Computed mutations in a helical minibinder against a ParA-family nucleotide-binding domain

The target is a CobQ/CobB/MinD/ParA nucleotide-binding domain protein from Methanoperedens, whose family typically binds ATP. The chosen site lies mostly on helices and poses a mixed chemical problem. Lysines give it positive charge, an exposed tryptophan and several aliphatic side chains offer greasy surface, and asparagine, threonine and histidine add polar groups between them. A binder has to cover the greasy parts without leaving the charged and polar parts unsatisfied. All structures and binding outcomes described here were calculated from modelled interfaces; none has been tested in the laboratory.

Target sequence: MKILVTSLSGGTGKTTLAYNMAKRLSKAFFIDLTSNRHASVIFNTPMTGAGYQTFQAGHKHINELIIKSENISFLPRGPDGEIKHESLKDILGIDGFDAAIVDLQCSSIQEVLKVSSFFDVVVVPLRCDPSVKAEVWLLNTLKDNTAARIVPVILRNKPLDSKISIATKIDEGKIRKHLPVKQVFTLEYDPAVHDRTWQNLIADGNYSKVMASMIKYLHESKNGH

Starting binder, a 63-residue minibinder: SRRRRRRRLRRMARIIREVRREAKRDPDIDFDDPFWEMLDLAGADPESQAAMSQFLKLEAAAQ

Predicted complex (target, then binder):
């Protein structure tokens, strides 16, 4: 199964979500295509070392670039420079993984549309603040223009922020009403995830339950194709 | 469906014009309700996508 984790807005918890999904598989292939390289911090690898860009340039075989950490085979982004998404076609189909998971930052909806053609699933995390409008628009555009299954993941605000959010932030009810799919996952507020200082495994609580439910849902959908 | 699409596009254009005018007069304008109306009108066609992009650029410029 080939899974894209992406959003247009920064700070939506993409890397944490992608990592926590990967940790719950028997064998995962994790590919970092972000500019911030936060996955390299999680895997304790150099941010500027060899990786995907080295592979796309033809300088090394993929097996020289993969870093194994427990159940995850991790491919770092690699050096600074242009990322050619077409090279994903050569590696997403590698046998021996329950899923390939790509953590991707795109700058436009058109870029996400093009890349989505390589994937079975597109997971889009959403925050309940004004930046969410881009993600809601992305999801509605993807629904009619990609064969990939669309999986929105809503990140709830603090309970106190919900009172403030009525005055200054977008209500979750409005977000849900305008999502183009029935299956939507919701993560309760978690300071460890929200504070962005926490980028490791979240092994308990609501976050863990939602990850387990999402993985189960994705396996059922794979059999439906 | 062509007539309905053209009608929706005209509504979207009117919303953008009204919001642009209001943003010049009031720096604290709320873009939320207009956004949801824009999204309800938008289709997958290139003209709808251009209108949505234009609206979000207008909001970004006002902030």

In the starting model, helices 2 and 3 of the binder made the interface. On helix 2, binder D32 formed a salt bridge with target K133, and F35 packed on the same lysine. Binder W36 covered target V136, K174, I175 and H178, while L39 lay against W137, N140 and H178. On helix 3, binder Q49 hydrogen-bonded to target W137 and packed on it, joined there by M52, S53 and L56. L56 also touched K133, and binder E59 formed a second salt bridge with that lysine.

The first candidate combined F31Y, D40N, Q49R and S53N. It was predicted to weaken binding greatly, and the starting design was kept. Binder Q49 and S53 had both packed on target W137, whereas F31 and D40 had only grazed K133 and H178. The model of the variant was too uncertain to show new contacts. The arginine may have suited a lysine-bearing surface poorly, but the four mutations cannot be separated.

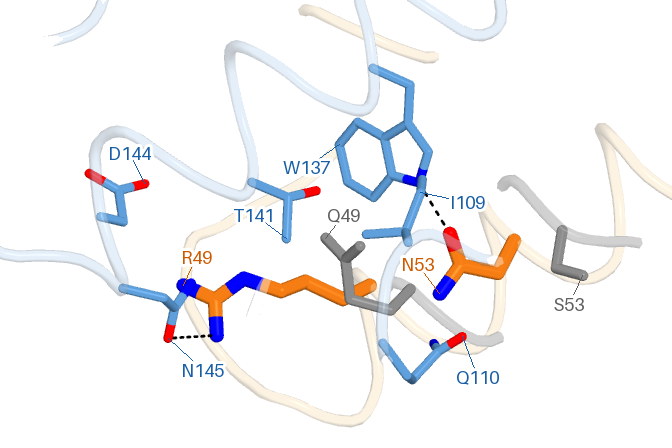
Binder mutations Q49R and S53N near target W137 and T141, with the old side chain in gray, the new one in orange and target residues in blue. Throughout, dashed lines are the polar contacts of just the one model drawn; the description keeps to bonds found in a majority of the models.

The next candidate carried A44S alone, in the loop after helix 2. It was predicted to strengthen binding, and became the best design so far. Both the alanine and the serine made only slight contact with target N145. Serine adds a small polar group beside a polar asparagine, which may have helped, but the contacts themselves do not account for the gain.

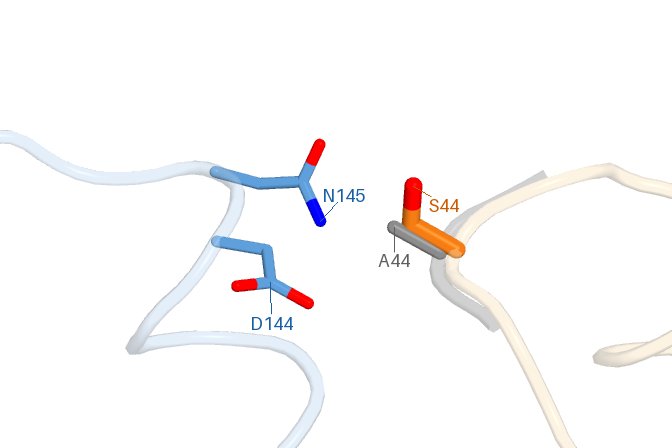
Binder mutation A44S near target D144 and N145.

D33Y + L39H, both on helix 2, followed. The pair was predicted to destabilize the complex severely and was not carried forward. Binder L39 had packed on target W137, N140 and H178, while D33 had lightly touched K174. No dependable interface was modelled afterwards. Tyrosine removed a negative charge near a lysine, and histidine put a more polar ring in a greasy contact; either change could have contributed.

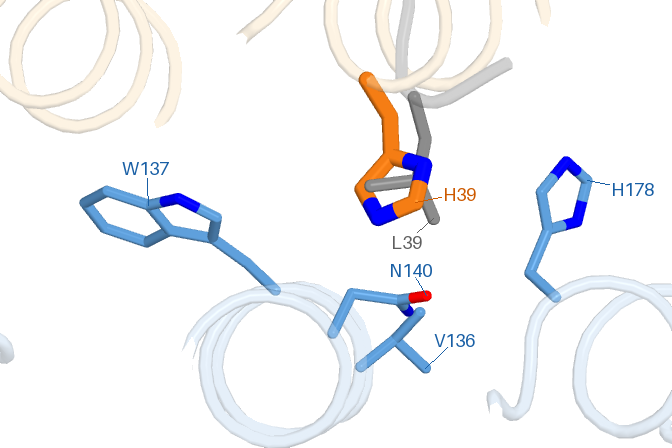
Binder mutation L39H near target V136, W137, N140 and H178.

L39Q + D40H + M52V + E59Q was the next candidate. Binding was predicted to weaken greatly, so the best design so far stood. These positions had supplied packing on W137 from L39 and M52, a hydrogen bond from D40 to H178, and the salt bridge from E59 to K133. The new arrangement could not be modelled reliably. Neutral glutamine cannot form a salt bridge with K133, a likely part of the loss, though the blame cannot be divided among the four.

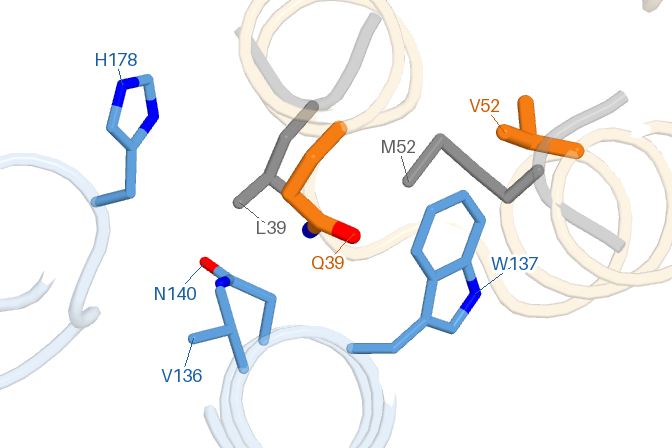
Binder mutations L39Q and M52V near target V136, W137, N140 and H178.

The candidate A23I + Q54E + E59D + Q63H was predicted to weaken binding, by a plain rather than a large margin, and was set aside. Binder positions 23, 54 and 63 had no steady target contact before or after. D59 kept the salt bridge with K133 and also packed on it. The losses appeared elsewhere: W36 no longer packed on V136, and Q49 gave up its hydrogen bonds to W137 and T141. Those lost contacts fit the weaker prediction, but do not reveal which mutation caused them.

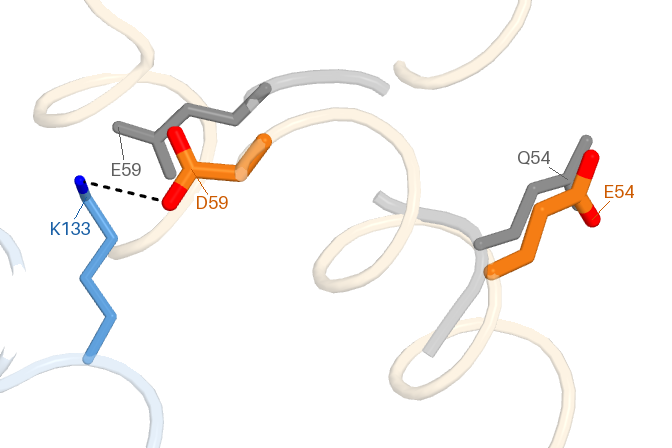
Binder mutations E59D and Q54E near target K133.

F31L + F35Y + S44K + M52Q came next, and was predicted to destabilize the complex by a large margin. The best design so far was unchanged. Binder F35 had packed on target K133 and M52 on W137, with F31 and S44 at the fringes near K133 and N145. The variant gave no trustworthy set of contacts. Replacing methionine with polar glutamine probably made a poorer partner for the tryptophan, but the mutations were not tested apart.

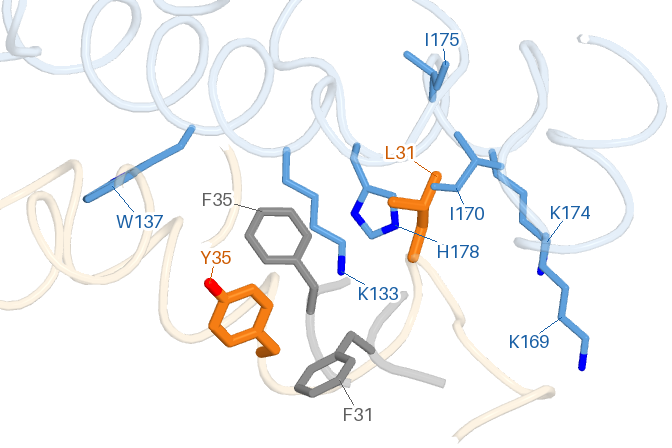
Binder mutations F35Y and F31L near target K133, K174, I175 and H178.

Q49F was then tried alone on helix 3. It was predicted to weaken binding greatly, and was not kept. In the best design so far, Q49 hydrogen-bonded to target W137 and T141 and packed on W137. The phenylalanine side chain cannot replace those hydrogen bonds, although that may not explain so large a drop, and the variant's own interface was not modelled with confidence.

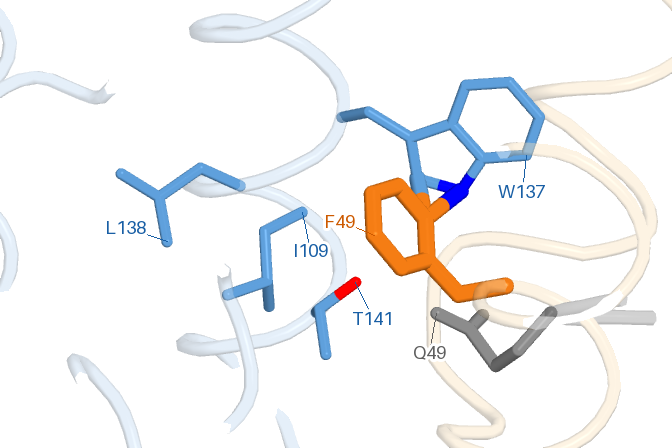
Binder mutation Q49F near target I109, W137, L138 and T141.

A51L, also on helix 3, was predicted to leave binding essentially unchanged, and was not adopted. Neither alanine nor leucine made steady contact with the target. Small shifts brought D32 against I170 and E59 against K133, without a noticeable benefit. A larger greasy side chain probably adds little when it does not reach the target.

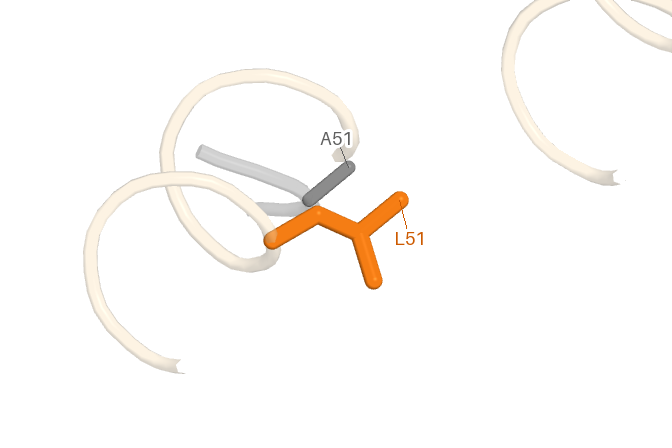
Binder mutation A51L, with no target residue close enough to be drawn.

Q49F + S53E returned to helix 3. The pair was predicted to weaken binding severely, leaving the best design so far in place. Q49 had its hydrogen bonds to W137 and T141, and S53 packed on W137; no reliable pose showed what replaced them. Introducing glutamate did not rescue phenylalanine in this background, and the contacts cannot say why.

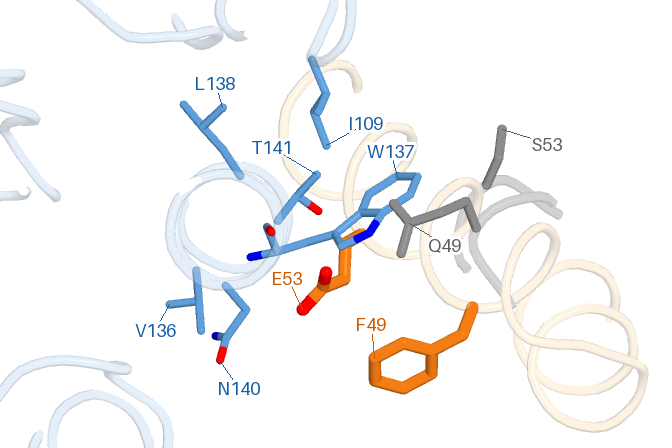
Binder mutations Q49F and S53E, laid onto the earlier design's pose, near target I109, W137, N140 and T141.

The candidate D33E + Q49I was predicted to strengthen binding and became the best design so far. Binder E33 formed a salt bridge with target K174, where D33 had only brushed it. I49 kept packing on W137 but lost both hydrogen bonds. Elsewhere E59 gained packing on K133, while W36 lost I175, D40 lost its hydrogen bond to H178, and S53 lost its packing on W137. The new charge pair may have outweighed these losses, but the two mutations were not separated.

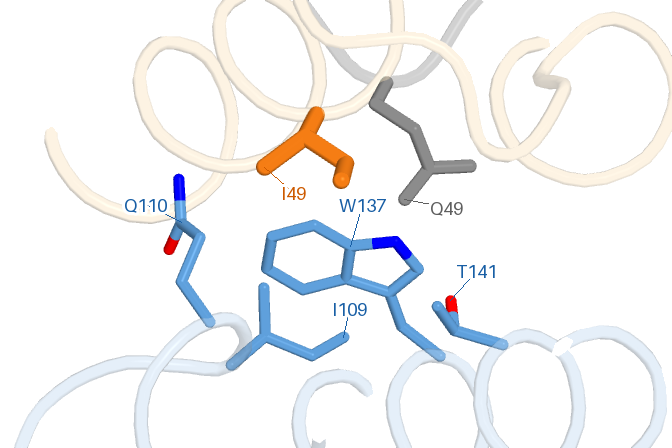
Binder mutation Q49I near target I109, Q110, W137 and T141.

On that background, I49F + S53E + E59D + Q63H was tested. It was predicted to stabilize the complex further, and it too was carried forward. Binder F49 now packed on target I109, Q110, L113, W137 and T141, where I49 had reached only W137. E53 packed on W137, D59 retained its packing and salt bridge with K133, and H63 remained out of contact. F35 gained V136, while D32 lost its packing on K133. The wider greasy contact of the aromatic ring is a plausible source of the gain, though not a proven one, because four mutations arrived together and F49 had fared badly in earlier backgrounds.

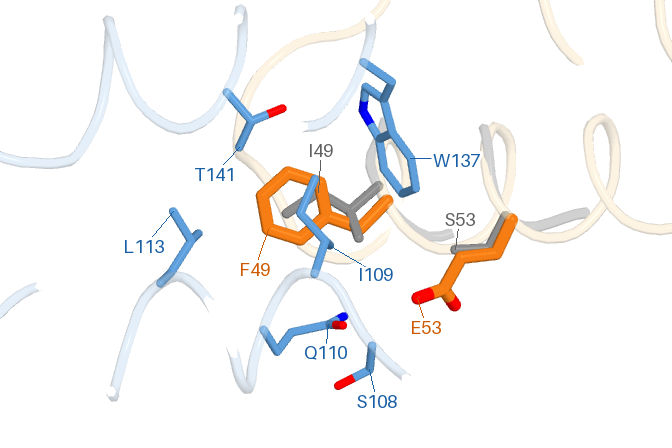
Binder mutations I49F and S53E near target I109, Q110, L113, W137 and T141.

R8N, on helix 1, was predicted to make no real difference to binding, and was not adopted. Neither side chain steadily touched the target, which fits the neutral result.

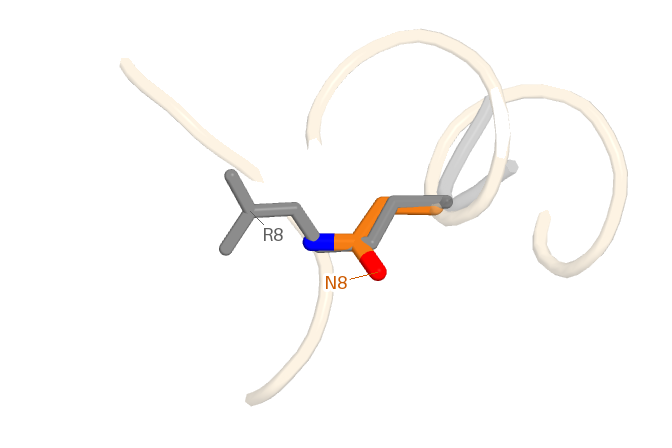
Binder mutation R8N, with no target residue close enough to be drawn.

F31L + A42S also came out predicted as neutral for complex stability, and the best design so far remained. At position 31, leucine grazed target K133 just as phenylalanine had. S42 gained only a faint contact with W137. Such marginal contacts probably contribute little either way.

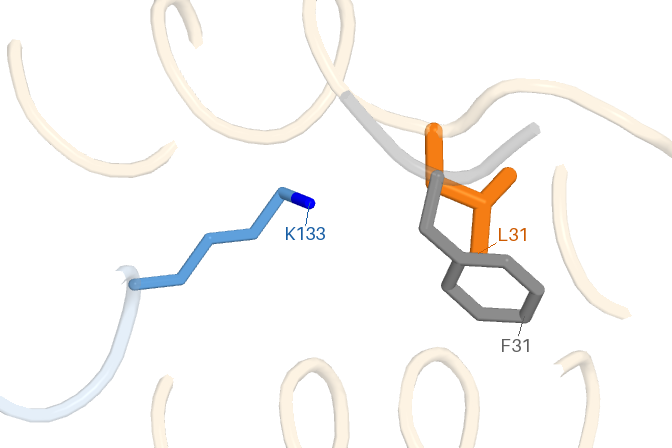
Binder mutation F31L near target K133.

E33W + E53Y + L56M + H63F was predicted to destabilize the complex greatly, and was rejected. Binder E33 had held its salt bridge with K174, E53 had packed on W137, and L56 had covered K133, A134 and W137; H63 had no steady contact. No firm interface remained to compare. Tryptophan cannot form the salt bridge that E33 made, which may have mattered, but the other mutations may also have done harm.

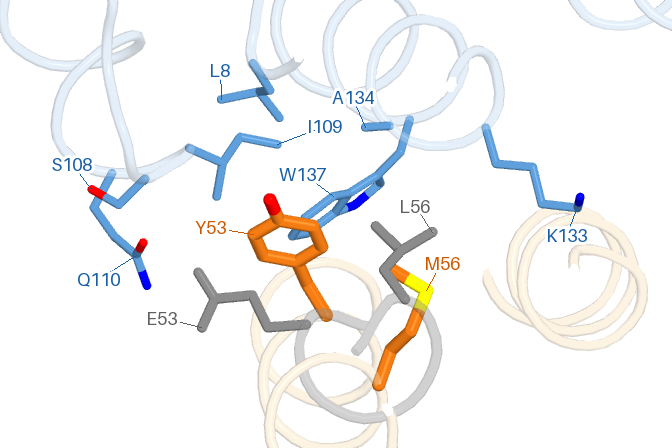
Binder mutations L56M and E53Y, laid onto the earlier design's pose, near target K133, A134 and W137.

I15V + E33D + W36L + S44N followed. Binding was predicted to fall by a large margin, and the best design so far was retained. Binder W36 had packed on target K174 and H178, E33 had paired with K174, and S44 had hydrogen-bonded to N145, while I15 lay away from the target. The variant had no dependable pose. Leucine offers less surface than tryptophan, so lost packing is a reasonable suspicion, not an isolated cause.

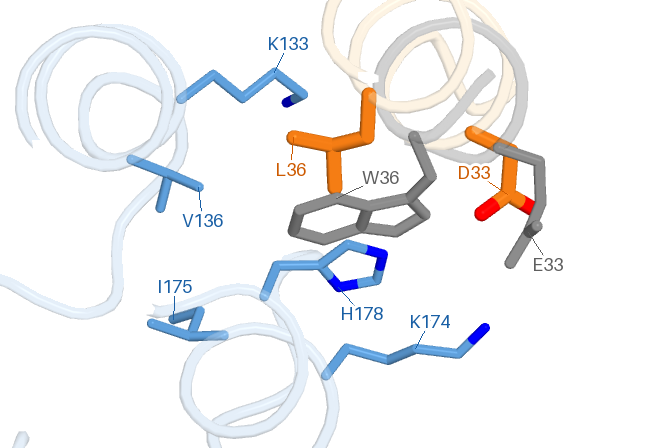
Binder mutations W36L and E33D, laid onto the earlier design's pose, near target K133, V136, K174, I175 and H178.

L39M + E53D was predicted to weaken binding greatly, and was not kept. This time the contacts could be compared. M39 still packed on W137 and N140 and gained V136, but lost H178, while D53 only grazed W137 where E53 had packed. W36 gained V136. The shorter acid probably reached the tryptophan less well, yet these modest changes do not fully explain so large a loss.

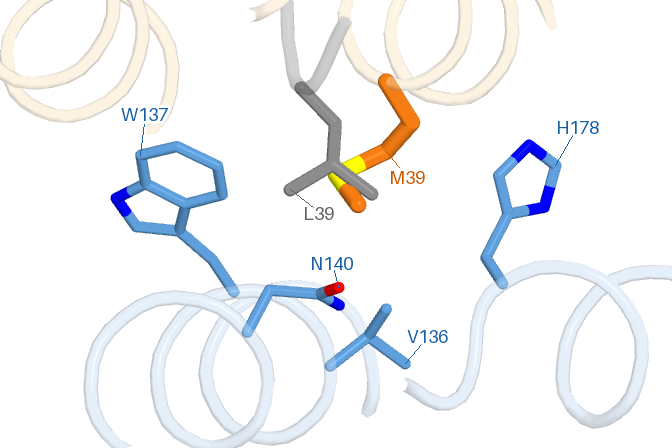
Binder mutation L39M near target V136, W137, N140 and H178.

The best design overall was therefore the one carrying A44S, D33E, Q49F, S53E, E59D and Q63H relative to the start. It was predicted to bind far more strongly than the starting design, with a confidently modelled interface.

Final binder sequence: SRRRRRRRLRRMARIIREVRREAKRDPDIDFDEPFWEMLDLAGSDPESFAAMEQFLKLDAAAH

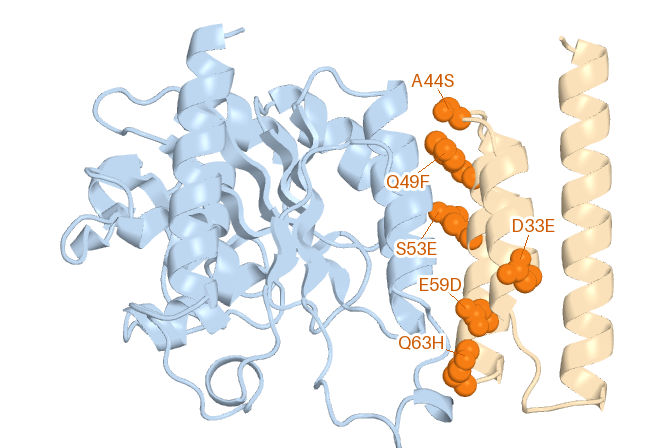
The whole final complex, with the target in pale blue, the binder in pale orange and the side chains that differ from the start as orange spheres.

Taken together, the predictions favor a binder that meets this target's lysines with acids and its tryptophan with a broad, mostly greasy surface. Binder D32 and position 59 pair with K133; either glutamate or aspartate kept the salt bridge at 59, whereas the group of mutations containing neutral glutamine there did poorly. Glutamate at 33 is favored for K174, with the caveat that it was never tested alone. F35 and W36 supply aromatic packing over K133, V136, K174 and H178, and L39, M52 and L56 supply greasy contact centered on W137. Every group that altered one of these five positions was predicted to do much worse, though none isolated a single residue. Position 49 depends on its surroundings: phenylalanine was strongly unfavorable alone in the earlier background, yet gave broad contact in the final one. Glutamate at 53 is part of that final combination, and serine at 44 is the one gain credited to a single mutation. The predictions advise against trading the greasy contacts for polar side chains or giving up the acids that face lysines, and suggest little return from changes that never reach the target.